User: The target is DNA polymerase III subunit chi from Alteromonas.

Target sequence: MPQVVFHALSSEQQAPQRACELVADAYTKRQRCRILCATQKQAEEVDELLWQFPADRFIPHNMYGEGPASGTPVEICWQPQQIEKCHVIVNLTDELVSNPQQFLFIYDFVPADEDAKQKARLRYKHYQQAGYAMQFESVEN

Starting antibody Fv, each chain numbered sequentially: VH: QVQLQQSGAELVKPGASVKLSCKASGYTFTRYDMNWVRQRPEQGLEWIGWINPYNGETQYNEKFKGKATLTTDTSSSTAYMQLSRLTSEDSAVYFCARESFANGFDYWGQGTLVTVSA VL: DIVMTQSPATLSVTPGDRVSLSCRASQSLSKLVHWYQQKSHESPRLLIKYLSKLESGIPSRFSGSGSGSDFTLSINSVEPEDVGVYYCQNTQILPLTFGAGTKLELK

Modelled complex:
């Protein structure tokens, strides 16, 4: 049963930067990760960001369809059909993650923006109603 | 200051319906779920269900499906619960309680006593 | 349904005592466990959210801890105004469920 974790964001935090921190942490635990972006443009931005952040370490990564034949620990995707079984998926979209059972962890976000927060609330409740193990990380952990 | 003001006590006959209200003030009504909780005499707390005023989505405890119906009126910042086909087992205090995104129920109404008596 | 089993049912204390109230879930839960206080003739009041986070305005003598299926509310020095019933709550798995409560009373 996957764990579904919603990370609250302050008005000064951005979901892509938080996603980079989460996959960097997962990488130190030798977990394979996918980051699901809403668009290819966002995926390109996240790919560039992960070269710079976190500043104190190097995280091997590639965009879907690029990189070595054996793959890298972190793949950046922008279409649901690009997602395959892995330990961690980080959801930067406003949609539910398809086939949640194929992951150990599903990371999602609760933005400060009210409309985006309502969409996150809907996603949270759908996972909860489906019986997944829910976690919520507040801004002031 | 967040307040949840509930409607007054109800005395009703078996088989009747009652509609309880919970008027919210001091916060943006659509940003929080509204939960309803039953407390029968000398007993603990039972969750009935919640409603999201933003979109009207509801979830019910299976025990209360067919018994309770949750609605809201966003223009008046008021949540409602209709209890139908009342029996003596429905005699209780009913609370409304606010919840923000998995935070627990941070503000509660004062409760409405419903007494079902022949 | 997740059953939240609280013990003891009643706890008689003297002001200044350190007390612990137990709550056991019928299966492992995450941090989505909360604690409430209900004084006589009042609504419940949120004390602790997310297992261990103290709600704003709650005295620091209250604390929460636990993991897996075992959760504890602690009061490090009971005061007379702490008399009431204490409930733990599961908000992880539907339906949302409360324990049966622990009544805290003075000797």
């Amino acid at each position: 049963m996957p764990q579904v974790v919603f990370h609250a964001l302050s008005s000064e935090q951005q979901a892509p930067q938080r996603a980079c921190e989460l996959v960097a942490d997962a990488y130190t635990k030798r977990q394979r990760c996918r980051i699901l972006c809403a668009t290819q443009k966002q995926a390109e931005e996240v790919d560039e960001l992960l070269w710079q952040f976190p500043a104190d370490r190097f995280i091997p990564h590639n965009m879907y369809g690029e990189g070595p034949a054996s793959g890298t620990p972190v793949e950046i995707c922008w279409q649901p059909q690009q997602i395959e079984k892995c330990h961690v998926i980080v959801n930067l979209t406003d949609e539910l993650v398809s086939n949640p059972q194929q992951f150990l962890f599903i990371y999602d976000f609760v933005p400060a923006d009210e409309d985006a927060k309502q969409k996150a609330r809907l996603r949270y409740k759908h996972y909860q109603q489906a019986g997944y193990a829910m976690q919520f990380e507040s801004v002031e952990n | 200051q967040v307040q949840l003001q509930q409607s007054g006590a109800e005395l009703v006959k078996p088989g009747a319906s009652v509609k309880l209200s919970c008027k919210a003030s001091g916060y943006t009504f659509t940003r929080y779920d509204m939960n309803w909780v039953r407390q029968r005499p000398e007993q603990g707390l039972e969750w009935i269900g919640w409603i999201n005023p933003y979109n009207g989505e509801t979830q019910y405890n299976e025990k209360f499906k067919g018994k309770a119906t949750l609605t809201t009126d966003t223009s008046s910042s008021t949540a409602y619960m209709q209890l139908s086909r009342l029996t003596s087992e429905d005699s209780a205090v009913y609370f409304c309680a606010r919840e923000s995104f998995a935070n627990g129920f941070d503000y509660w109404g004062q409760g409405t006593l419903v007494t079902v008596s022949a | 349904d997740i059953v939240m089993t609280q013990s003891p049912a009643t706890l008689s204390v003297t002001p200044g005592d350190r007390v612990s109230l137990s709550c056991r879930a019928s299966q492992s839960l995450s941090k989505l466990v909360h604690w409430y206080q209900q004084k006589s003739h009042e609504s419940p009041r949120l004390l602790i959210k997310y297992l261990s986070k103290l709600e704003s305005g709650i005295p620091s003598r209250f604390s929460g801890s636990g993991s897996g299926s075992d959760f504890t509310l602690s009061i490090n020095s009971v005061e007379p105004e702490d008399v009431g019933v204490y409930y733990c709550q599961n908000t992880q798995i539907l339906p949302l469920t409360f324990g049966a409560g622990t009544k805290l009373e003075l000797k």

Model: All structures and outcomes here are computed predictions, with no laboratory measurement behind them.

User: What does light S30N do? Ser30 hydrogen-bonds to the backbone of target Met134.

Model: It is predicted to be neutral. Asn30 keeps that bond and adds contact with target Gln135, so either small polar residue seems to serve. The starting antibody remains the working design.

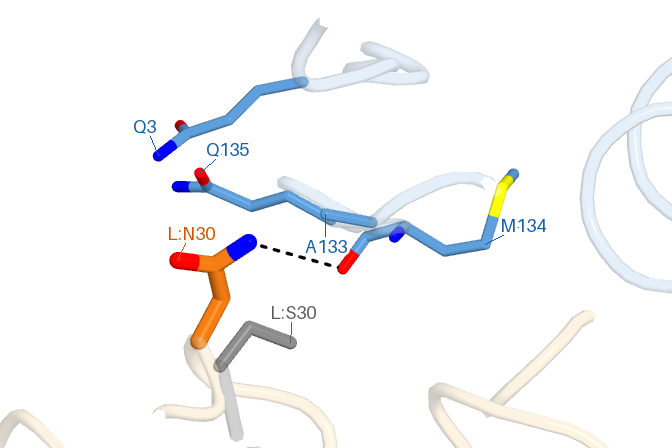
Light S30N near target Met134 and Gln135, with the old side chain gray, the new one orange and target residues blue. Each close-up shows one of several predicted models, with close polar atoms joined by dashes; the description keeps to bonds found in a majority of the models.

User: Light Leu94, in CDR-L3, rests against target Gln128 and Gln129. What about L94D?

Model: This mutant is predicted to bind far worse, and no reliable complex emerges. Leucine probably covers the nonpolar stems of those glutamines, which a short, charged side chain does poorly.

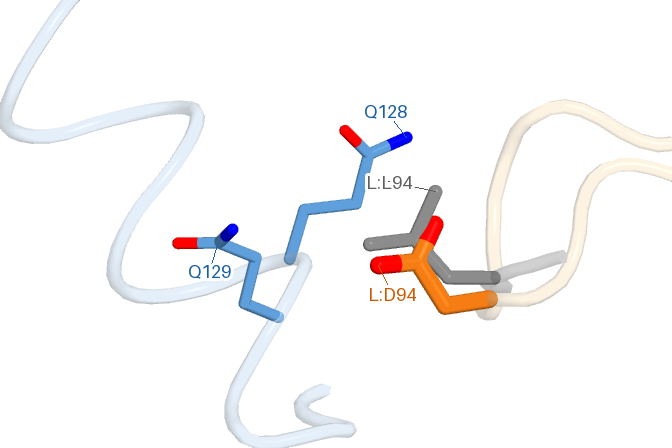
Light L94D beside target Gln128 and Gln129.

User: And heavy Q59T? Gln59 lies against target Gln129 and hydrogen-bonds to it.

Model: Predicted affinity hardly changes, and the mutation is left out. Thr59 only grazes Gln129, while light Gln92 gains a backbone hydrogen bond to target Gln128, which may compensate.

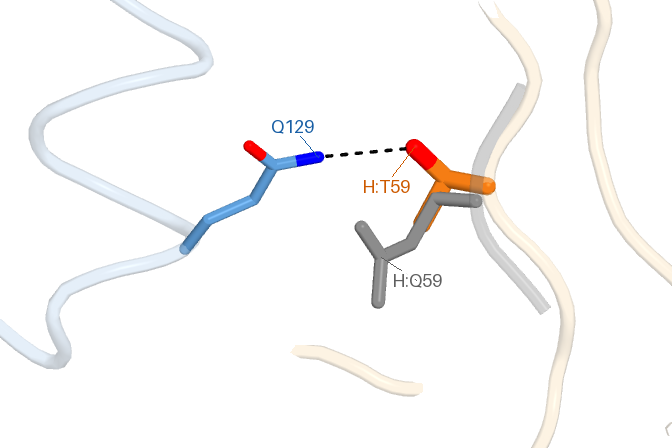
Heavy Q59T beside target Gln129.

User: Heavy Phe101, in CDR-H3, nestles among target Phe6, Val110, Ala120, Arg121, Tyr124 and Phe136. How does F101G fare?

Model: It is a large predicted loss, with no dependable binding position. Removing the ring likely empties a mostly hydrophobic pocket, and glycine may also loosen the loop.

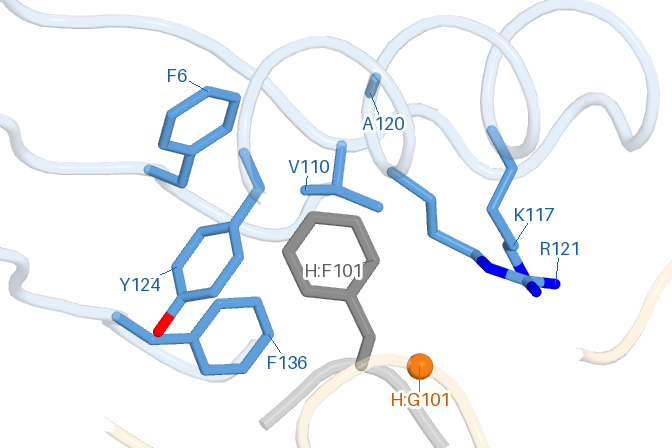
Heavy F101G amid target Phe6, Val110, Ala120, Arg121, Tyr124 and Phe136.

User: Heavy Arg31 lies along target Glu114 in a salt bridge, and its backbone bonds to target Arg121. What happens with R31W?

Model: The mutation is expected to reduce affinity, and the antibody's placement becomes uncertain. A bulky, largely nonpolar ring may suit this charged helix surface poorly.

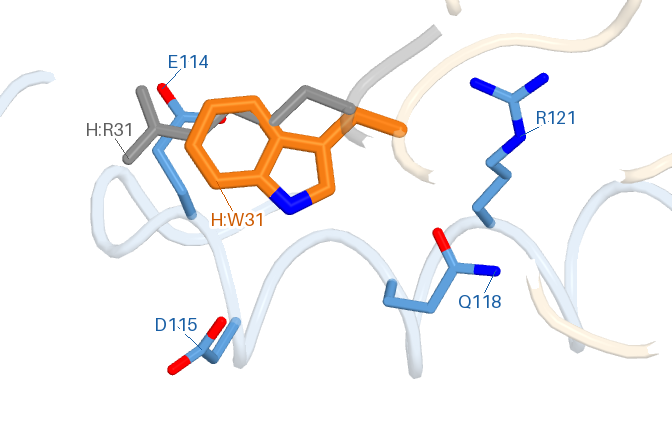
Heavy R31W near target Glu114, Asp115 and Arg121.

User: What about light K53S? Lys53, in CDR-L2, only brushes target Ser138 and Glu140.

Model: That is predicted to be deleterious, and it gives no trustworthy structure. Such faint contacts explain little, though lysine may offer longer-range attraction to the target's acidic tail.

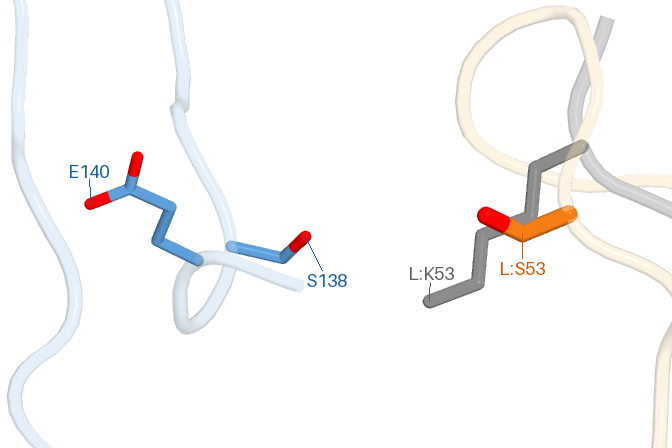
Light K53S near target Ser138 and Glu140.

User: What does light L94N do where leucine meets target Gln128 and Gln129?

Model: It is predicted to bind much worse, again without a reliable complex. Since uncharged asparagine fares like aspartate, the likely cost is losing leucine's nonpolar surface.

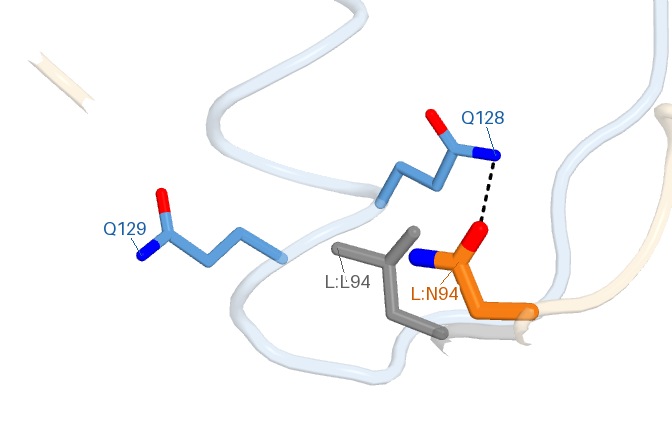
Light L94N beside target Gln128 and Gln129.

User: Heavy Thr30 bonds to target Gln118 through its backbone. How about T30V?

Model: The result is a predicted loss. Val30 keeps the backbone hydrogen bond, so the contacts don't explain it. Threonine's hydroxyl may help shape CDR-H1.

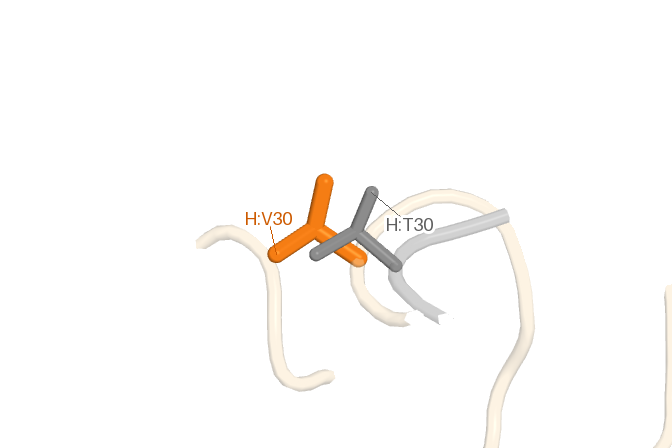
Heavy T30V, with no target residue close enough to draw.

User: And heavy N55I? Asn55 sits at the edge of target Leu122.

Model: It is predicted to be neutral, so the working design is still the original. Ile55 settles against Leu122 and light Gln92 gains a backbone bond to target Gln128, but extra hydrophobic contact here apparently adds little.

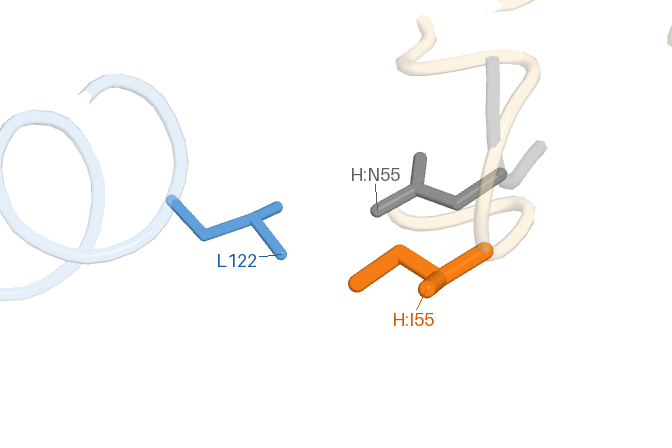
Heavy N55I beside target Leu122.

User: Heavy Glu57, in CDR-H2, makes only glancing contact with target Leu122 and Gln129. What does E57N do?

Model: It is expected to enhance affinity and joins the working design. Asn57 and the backbone of heavy Thr58 now hydrogen-bond to Gln129. Heavy Trp50 also meets Gln129, and heavy Tyr54 meets Leu122. A shorter, neutral amide probably lets the loop sit closer to this helix.

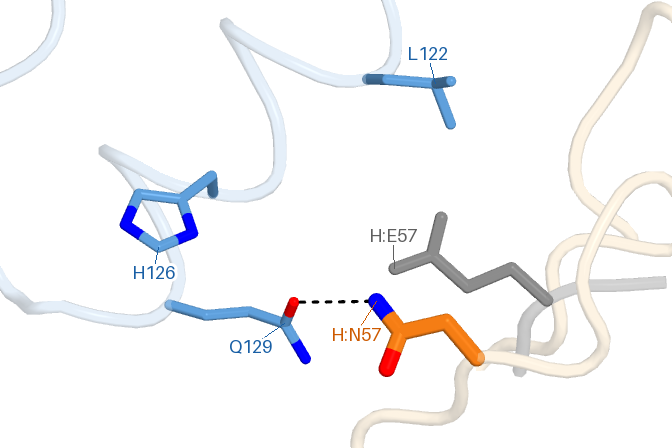
Heavy E57N near target Leu122, His126 and Gln129.

User: Heavy Arg31 now touches target Glu114, forms a salt bridge with Asp115 and keeps its backbone bond to Arg121. What about R31N?

Model: Neither a gain nor a loss is predicted, and arginine stays. Asn31 hydrogen-bonds to Asp115 and retains the backbone bond. New hydrogen bonds link heavy Tyr32 to target Glu114, the heavy Ser100 backbone to target Arg121, and the light Gln92 backbone to target Gln128, while light Leu32 leaves target Gln135. Polar contacts can apparently replace the salt bridge, so tryptophan's problem was probably more than lost charge.

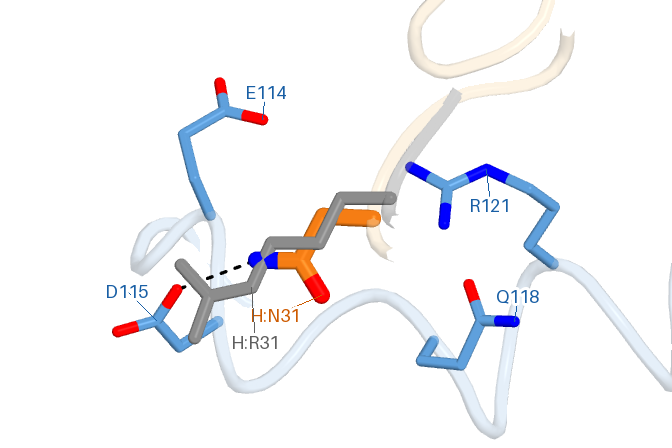
Heavy R31N near target Glu114, Asp115 and Arg121.

User: Heavy Tyr32 scarcely reaches target Arg121. How does Y32S fare?

Model: This mutant is predicted to bind better and becomes the working design. Ser32 is just as marginal to Arg121, so the contacts leave the gain unexplained. A smaller residue might give neighboring loops room to settle.

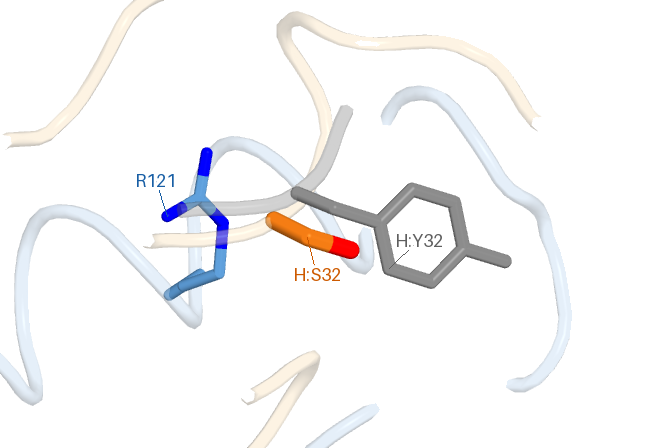
Heavy Y32S near target Arg121.

User: Heavy Asp33 forms a salt bridge with target Lys125. What happens with D33E?

Model: It is predicted to be neutral and is not kept. Glu33 leans on target Arg121 and Lys125 without the salt bridge, and heavy Phe101 loses contact with target Phe6. The longer side chain may trade charge pairing for packing.

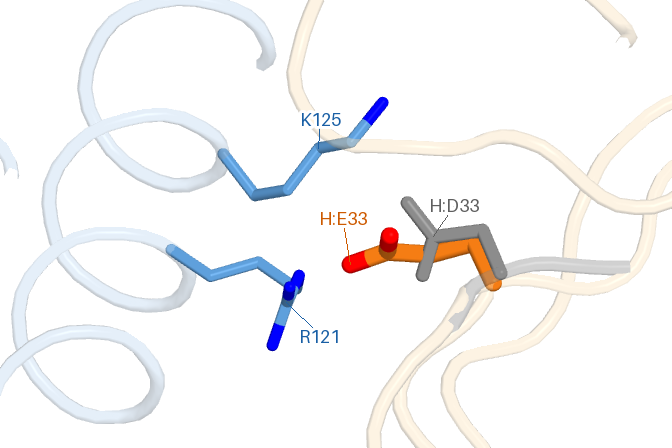
Heavy D33E beside target Arg121 and Lys125.

User: Heavy Ala102, in CDR-H3, sits against target Tyr124 and Phe136. What about A102P?

Model: It is predicted to be beneficial and is carried forward. Pro102 touches the same aromatic rings. Heavy Phe101 shifts toward target Lys125 and away from Phe6, Ala120 and Phe136, while light Tyr50 gains contact with target Glu137 and a hydrogen bond to the Phe136 backbone. Proline may stiffen the loop while presenting a nonpolar ring to the aromatics.

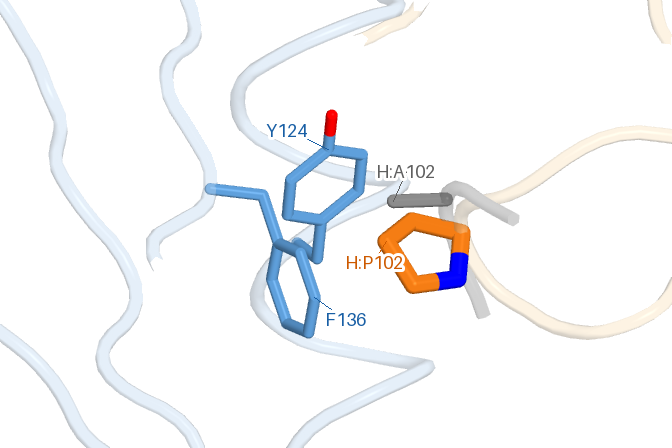
Heavy A102P against target Tyr124 and Phe136.

User: Which design is best overall, and what does this target want?

Model: The best combines heavy Y32S, E57N and A102P. It is predicted to bind far better than the start, with a confidently modelled interface.

Final sequences: VH: QVQLQQSGAELVKPGASVKLSCKASGYTFTRSDMNWVRQRPEQGLEWIGWINPYNGNTQYNEKFKGKATLTTDTSSSTAYMQLSRLTSEDSAVYFCARESFPNGFDYWGQGTLVTVSA VL: DIVMTQSPATLSVTPGDRVSLSCRASQSLSKLVHWYQQKSHESPRLLIKYLSKLESGIPSRFSGSGSGSDFTLSINSVEPEDVGVYYCQNTQILPLTFGAGTKLELK

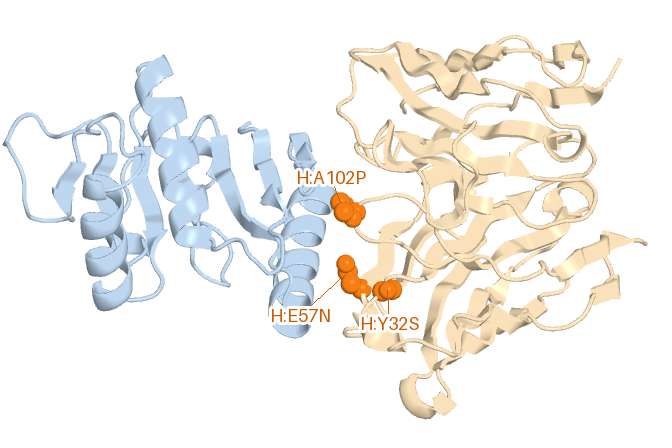
The final complex, with the target pale blue, the antibody pale orange and the mutated side chains as orange spheres.

The predictions favor nonpolar anchors: an aromatic ring at heavy 101 against target Val110, Arg121 and Tyr124, proline at heavy 102 against target Tyr124 and Phe136, and leucine at light 94 across target Gln128 and Gln129.

Around these, they favor a neutral amide at heavy 57 bonding to target Gln129, serine over tyrosine at heavy 32, and arginine or asparagine at heavy 31 facing target Asp115. In the final model, acidic heavy Asp33 and Glu99 pair with target Lys125, and light Tyr50 and Lys53 bond to the target's backbone between Phe136 and Val139.

Light 30 and heavy 55 and 59 tolerate the substitutions tried. The predictions argue most strongly against glycine at heavy 101 and short polar residues at light 94, and also against tryptophan at heavy 31, valine at heavy 30 and serine at light 53.